Engineer: The target is the Type IV toxin-antitoxin system AbiEi family antitoxin domain-containing protein.

Target sequence: MRGPGLDLKGAISGRMVSGGVPSVWTPQDFLDLGSRDAVDQVLHRLTRNGDIRRIARGLYDKPKLNPLTGKPTHPDPRAVVDALARRDQARILVDGVTAANDLGLSDAVPARIVVHTDARLKPITLGNLKIDFKTTAPSRLHWAGRPAMRVVQALHWLHDAGGDTDPDVAKRLRNIFAHPDHGADIVNDLQADMLTLPLWMQNILRNTMPVTSPTDRLKAERA

Starting minibinder: MRFFFRKAKEIEVFDEKGNLIKRSENAPRGDLEDLLSPEDIERIRRNGDRFWVKIDDEEFILPLR

Modelled complex:
């Protein structure tokens, strides 16, 4: 569906309708389809016509309607934060309670999400939820945007609450690490910097990460 | 409704309509499931399928299980 200008509106709309990830979009997500100016003009027209919603500068979604109230639903805060990171090329570090909720380690949704970042970002309000951003020194952003970010952040929060030793947490972590699409990237990321983590966290991670396969063991022995 | 919380000076639980269901002062760290009795859960369920927890000055929404 790539064409000079004639199909750009349809191509952008179609990508947003197909429903995959991301569910919150920036103009950068469409630069394979047209120039930045043309993409911006299309997004402006779609917003003006009511076909899409502008959440903030350079952030768009296609809201779903709540079937009971007829009102638009708010986007997933995770999708909003991820789109902001793409828009501004920003490093983001979500807080621990949000990370725990994202990973299914907690059912609690905080009314205020705090995101640490190297960018200067304005707060976003999504109904009853507020996303606040704190500009943070690079030394505190070590795990920001990394595959293991949410695991590290969630474990810090769970440790403070005493939940990190719960058997269900260990089971959930094993499932995360075994996930065919994402697990290996997370495990490799943790292994690269395991010694920078507190000993209590290292113990949990070593007990829940998969063991080295026989093939990998043989390769290591030959080195 | 899995929710682990740290030691808190005050925990308050409200149903979806804002009625106070439970208050705990000087709460040790713990699990929300241990704080709420079956009777508390039934009171919450009468007024919705979600509830609020306030821990000191932080607020959370949780689904009823």
């Amino acid at each position: 569906m790539r064409g000079p200008g004639l199909d750009l509106k349809g191509a952008i709309s179609g990508r947003m309708v197909s429903g995959g990830v991301p569910s919150v979009w920036t103009p950068q997500d469409f630069l394979d389809l047209g120039s930045r100016d043309a993409v911006d003009q299309v997004l402006h027209r779609l917003t003006r016509n009511g076909d899409i919603r502008r959440i903030a500068r350079g952030l768009y979604d296609k809201p779903k309607l709540n079937p009971l109230t007829g009102k638009p639903t708010h986007p997933d805060p995770r999708a909003v934060v991820d789109a902001l990171a793409r828009r501004d090329q920003a490093r983001i570090l979500v807080d621990g309670v949000t990370a725990a909720n994202d990973l299914g380690l907690s059912d609690a949704v905080p009314a205020r999400i705090v995101v640490h970042t190297d960018a200067r970002l304005k707060p976003i309000t999504l109904g009853n939820l507020k996303i606040d951003f704190k500009t943070t020194a690079p030394s505190r952003l070590h795990w920001a945007g990394r595959p293991a970010m949410r695991v590290v952040q969630a474990l810090h929060w769970l440790h403070d609450a005493g939940g990190d030793t719960d058997p269900d947490v260990a089971k959930r972590l094993r499932n995360i690490f075994a996930h065919p699409d994402h697990g290996a990237d997370i495990v490799n990321d943790l292994q690269a910097d395991m010694l920078t983590l507190p000993l209590w966290m290292q113990n949990i991670l070593r007990n829940t990460m998969p063991v080295t396969s026989p093939t990998d063991r043989l390769k290591a022995e030959r080195a | 409704m899995r929710f682990f919380f740290r030691k808190a000076k005050e925990i308050e639980v409200f149903d979806e309509k804002g009625n106070l269901i439970k208050r705990s002062e000087n709460a040790p760290r713990g699990d929300l499931e241990d704080l709420l009795s079956p009777e508390d859960i039934e009171r919450i369920r009468r007024n919705g399928d979600r509830f609020w927890v306030k821990i000191d000055d932080e607020e959370f929404i949780l689904p009823l299980r």

All structures and outcomes here are computed predictions, not laboratory measurements.

What does R6→Y do in the binder's N-terminal loop?

Analyst: The mutant is predicted to bind far more weakly. R6 lies against target D160 and forms a salt bridge with it, which neutral tyrosine cannot do. That loss may contribute, but the mutant cannot be placed reliably on the target, so its contacts are unknown.

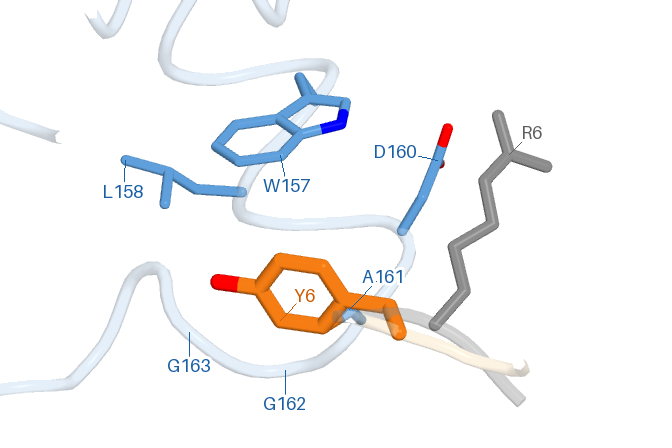
R6→Y near target W157, D160 and A161, with the old side chain gray, the new one orange and target residues blue. Only one of the repeated predictions is pictured each time, with dashes for its possible hydrogen bonds; some don't hold up in repeat predictions, and the text doesn't count them.

Engineer: What about F3→L/I61→L, in that loop and the binder's fourth strand?

Analyst: The pair comes out far behind in the prediction, with no dependable bound structure. F3 rests against target A108 and W157, and leucine may cover them less well than a ring. I61 makes a backbone hydrogen bond with target V109. Either edit could be responsible.

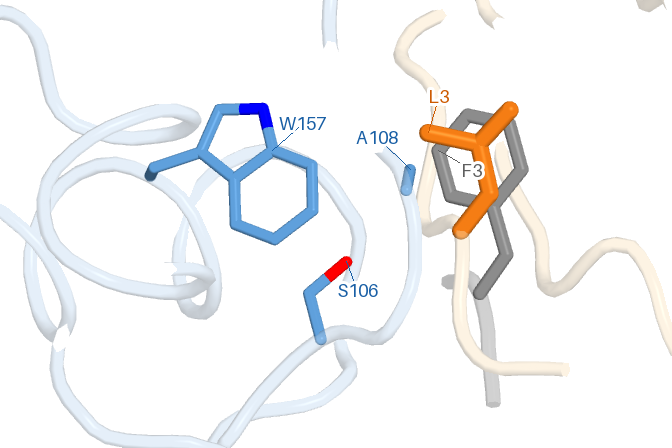
F3→L beside target S106, A108 and W157.

Engineer: And I61→T alone?

Analyst: The predicted effect is positive, making this the best design so far. The smaller, polar threonine keeps the backbone bond to target V109. Binder F4 gains contact with target A161, and binder E59 with target A111, while binder M1 and R2 lose their hydrogen bonds to target D107. Any benefit seems indirect, perhaps from a shift in how the binder sits.

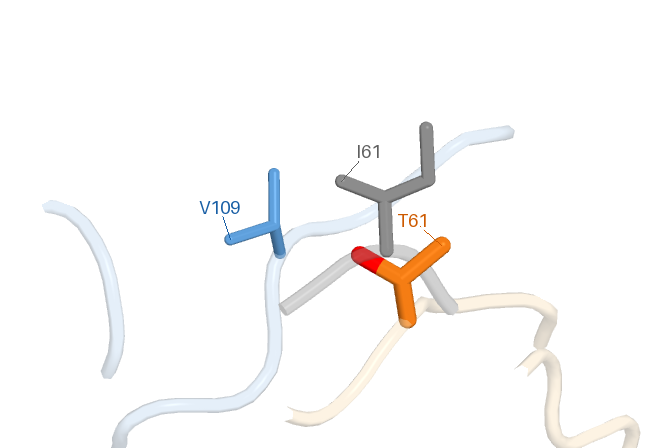
I61→T next to target V109.

Engineer: With T61 in place, how does L64→V fare near the binder's C-terminus?

Analyst: It is superior by the score and is carried forward. Neither side chain at this loop position touches the target consistently. Elsewhere, binder R29 gains contact with target G162, and binder R50 hydrogen-bonds to the backbone of target D107. The contacts don't reveal how a shorter side chain brings that about.

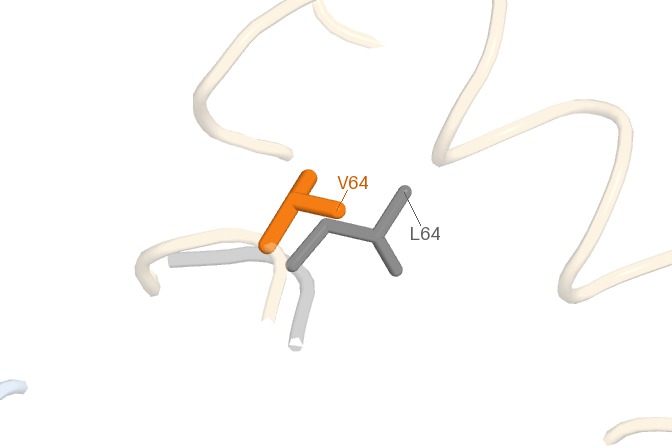
L64→V, with no target residue near enough to show.

Engineer: What happens with the charge reversal E58→R in the fourth strand?

Analyst: The predicted effect is strongly negative, so E58 stays. Glutamate accepts a hydrogen bond from target W157, a role arginine's side chain cannot fill. The mutant has no trustworthy placement, though, so the cause is uncertain.

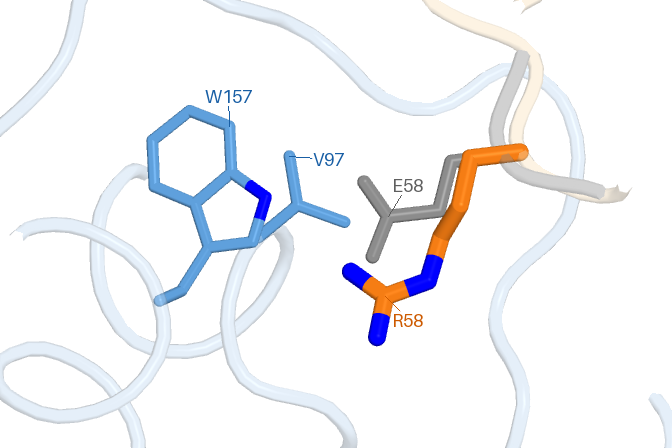
E58→R near target V97 and W157.

Engineer: And R29→Y, in another binder loop?

Analyst: It is far inferior by the score. R29 lies along target A161 and G162, where a flexible chain may fit more easily than a rigid ring. That is only an inference, since the prediction doesn't settle on a bound arrangement for the mutant.

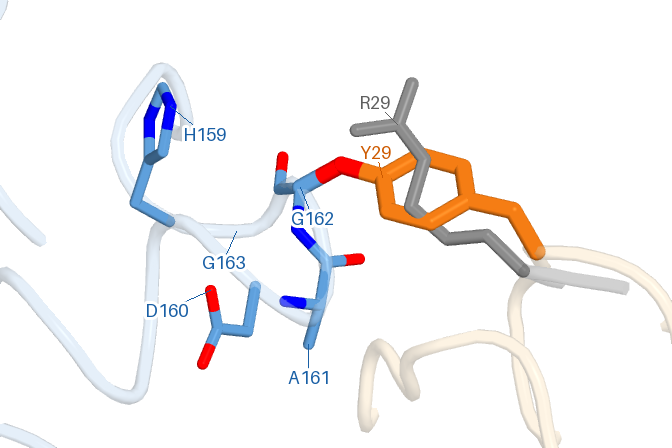
R29→Y beside the target stretch from H159 to G163.

Engineer: What does R6→P/E58→R give?

Analyst: It comes out ahead in the prediction, and both edits join the best design so far. R6 touches only target D160, whereas P6 nestles against W157, D160 and A161. Binder R58 gives up the bond to target W157 for a salt bridge with D95 and a hydrogen bond to the backbone of R112, despite that residue's like charge. Binder M1 and R2 regain their bonds to target D107, while binder F3, F4 and R50 lose contact with target W157, A161 and D107, respectively.

Since E58→R alone falls far behind, proline makes the difference in this pairing, perhaps by stiffening the loop. Its effect without R58 is unknown.

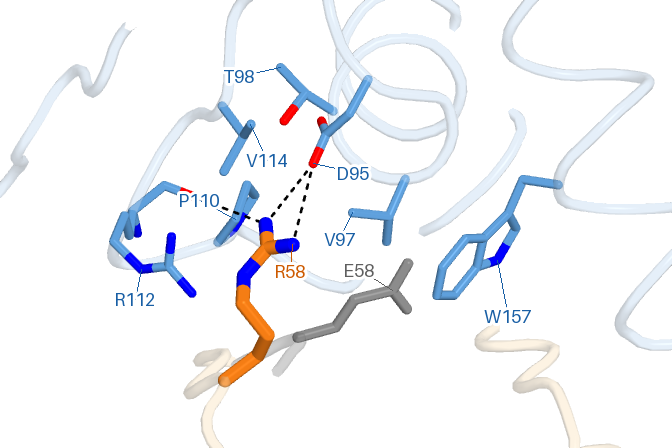
E58→R among target D95, V97, R112 and W157.

Engineer: From there, what does F4→N do in the N-terminal loop?

Analyst: This mutant is predicted to bind much more weakly. F4 fits against target L158, G163 and D166, and its backbone hydrogen-bonds to W157. Asparagine touches only target A161, and the binder's N-terminal bonds to D107 vanish. New contacts from binder W52 and D57 don't compensate, suggesting that a small polar group cannot replace the ring.

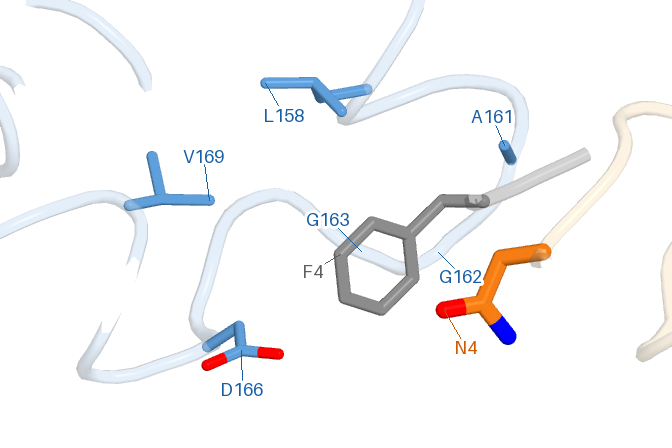
F4→N near target L158, A161, G163 and D166.

Engineer: How about F5→M/F60→L, in the loop and the strand?

Analyst: It is inferior by the score. Binder position 5 only grazes the target either way. F60 covers target V97, A108, V109 and P110, and leucine loses V109. The N-terminal bonds to target D107 also go, as binder M1 finds other contacts. Reduced hydrophobic coverage is a plausible cause, but the edits aren't separated.

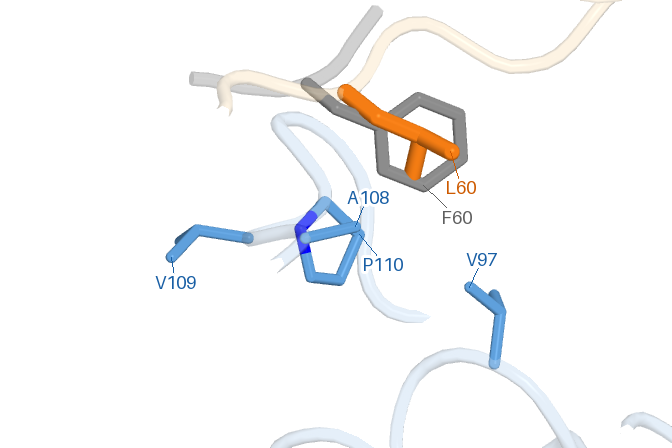
F60→L against target V97, A108, V109 and P110.

Engineer: What if the binder's loop takes P6→K?

Analyst: The predicted effect is negative. Lysine keeps the contacts with target W157, D160 and A161 and even adds a salt bridge to D160, so the contacts don't explain the result. Proline's rigidity may be worth more here than a charge pair.

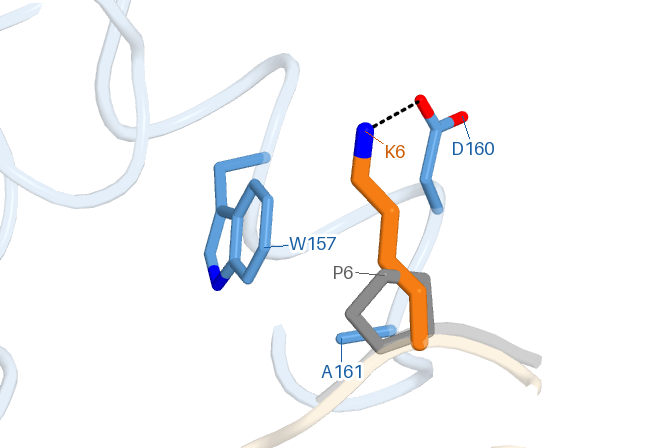
P6→K beside target W157, D160 and A161.

Engineer: And F5→I/F60→Y?

Analyst: That comes out well behind in the prediction, a large setback. Tyrosine touches the same target residues as F60, and I5 merely brushes target A161. Binder R2 loses its hydrogen bonds to target D107 and its packing against D168. The hydroxyl may suit the nonpolar patch poorly, or branched isoleucine may distort the loop.

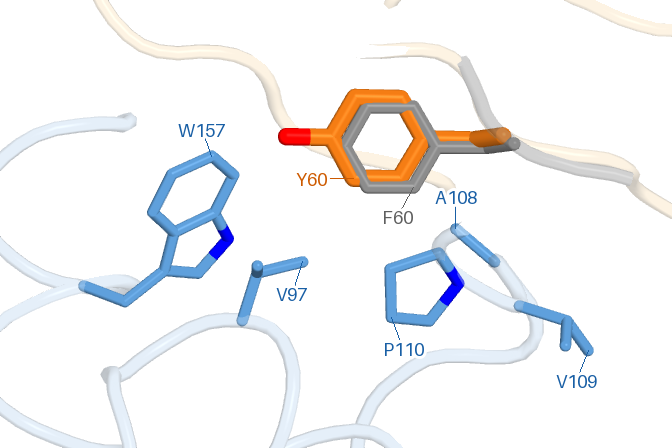
F60→Y among target V97, A108, V109 and P110.

Engineer: What is the outcome of F4→Y/R58→P?

Analyst: Binding is predicted to be far weaker, and no reliable complex emerges. Proline cannot reproduce R58's salt bridge to target D95 and tends to disrupt strands. Tyrosine adds a hydroxyl to the ring that sits against target L158, G163 and D166. Either change could hurt.

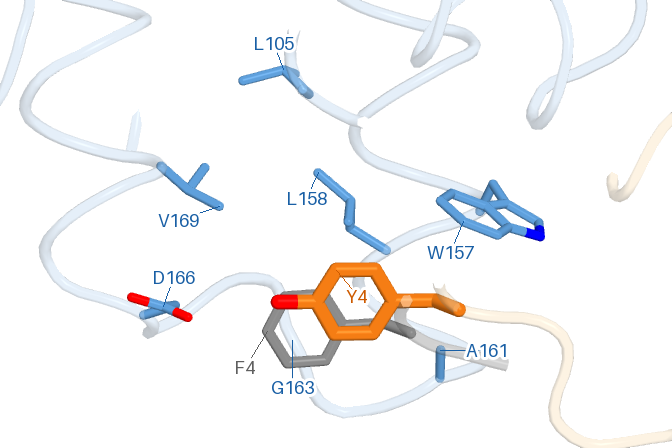
F4→Y near target L158, G163 and D166.

Engineer: What about T61→I, restoring the strand's original residue?

Analyst: It comes out about level in the prediction, and T61 stays. Both residues make the backbone bond to target V109, and both are beta-branched, which suits a strand. Threonine's earlier advantage apparently depends on the rest of the sequence.

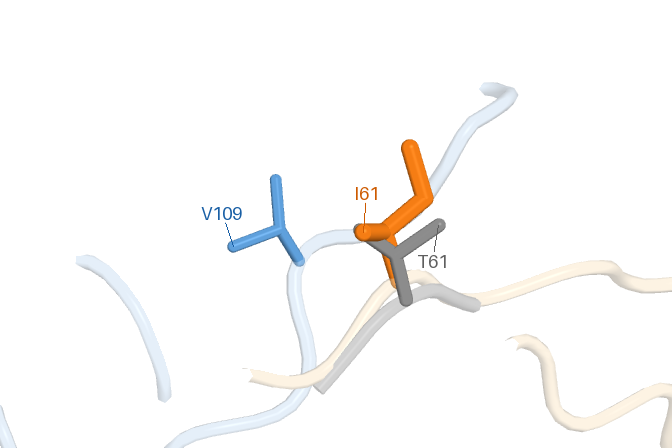
T61→I next to target V109.

Engineer: How does the loop edit R29→V compare?

Analyst: It is predicted to bind more weakly. In the best design so far, R29 hydrogen-bonds to the backbone of target H159 and lies against A161 and G162. Valine keeps only A161, and binder R2 loses its salt bridge to target D168. Together with the tyrosine result, this suggests a preference for a long, flexible hydrogen-bond donor.

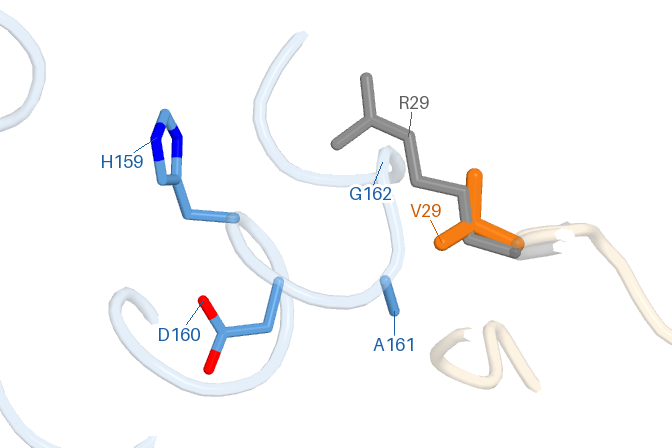
R29→V beside target H159, A161 and G162.

Engineer: And F3→H/R58→A?

Analyst: The predicted effect is negative and large. The more polar histidine only skims target S106 and A108, where F3 sits firmly against A108. Alanine hardly reaches target V97 and loses the links to D95 and R112. The N-terminal bonds to target D107 disappear too. Both edited sites lose contacts, so neither alone can be blamed.

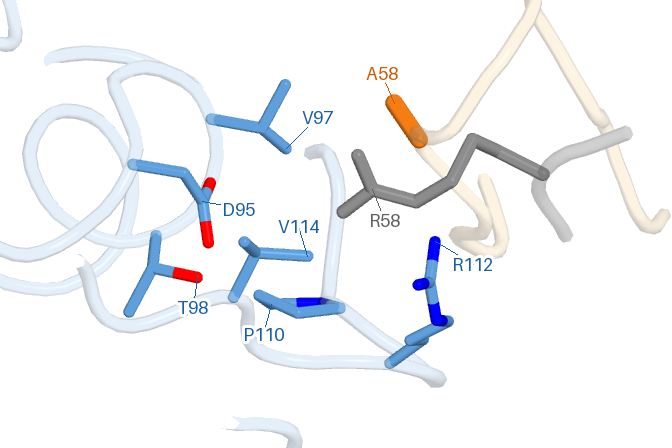
R58→A near target D95, V97 and R112.

Engineer: Which design is best overall?

Analyst: The one carrying R6→P/E58→R/I61→T/L64→V. It is predicted to bind far more tightly than the start, and its interface is modelled with confidence.

Final sequence: MRFFFPKAKEIEVFDEKGNLIKRSENAPRGDLEDLLSPEDIERIRRNGDRFWVKIDDREFTLPVR

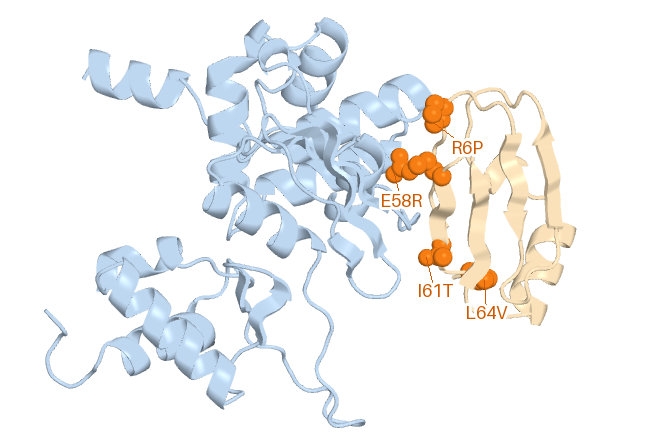
The final complex, with the target pale blue, the binder pale orange and side chains that differ from the start as orange spheres.

Engineer: So what does this target want from a binder?

Analyst: The predictions favor a grip on two areas. At the first, binder E59 and T61 pair backbone to backbone with target A111 and V109, and isoleucine serves about as well at 61 in the final design. Phenylalanine at binder position 60 covers the nonpolar patch around target V97 and P110, while binder F3, L62 and P63 gather around target D107 and A108. Arginine at 58 reaches target D95, but is favored only alongside proline at 6.

At the second, target W157 to D168, the predictions favor phenylalanine at binder position 4, rigid proline at 6 and long, hydrogen-bonding arginine at 29, with binder R2 pairing with target D166 and D168.

They disfavor asparagine at 4, tyrosine or lysine at 6, and tyrosine or valine at 29. Replacing F3 or F60, or putting alanine or proline at 58, also looks unfavorable, though that evidence comes only from paired edits. An added salt bridge does not by itself ensure tighter predicted binding.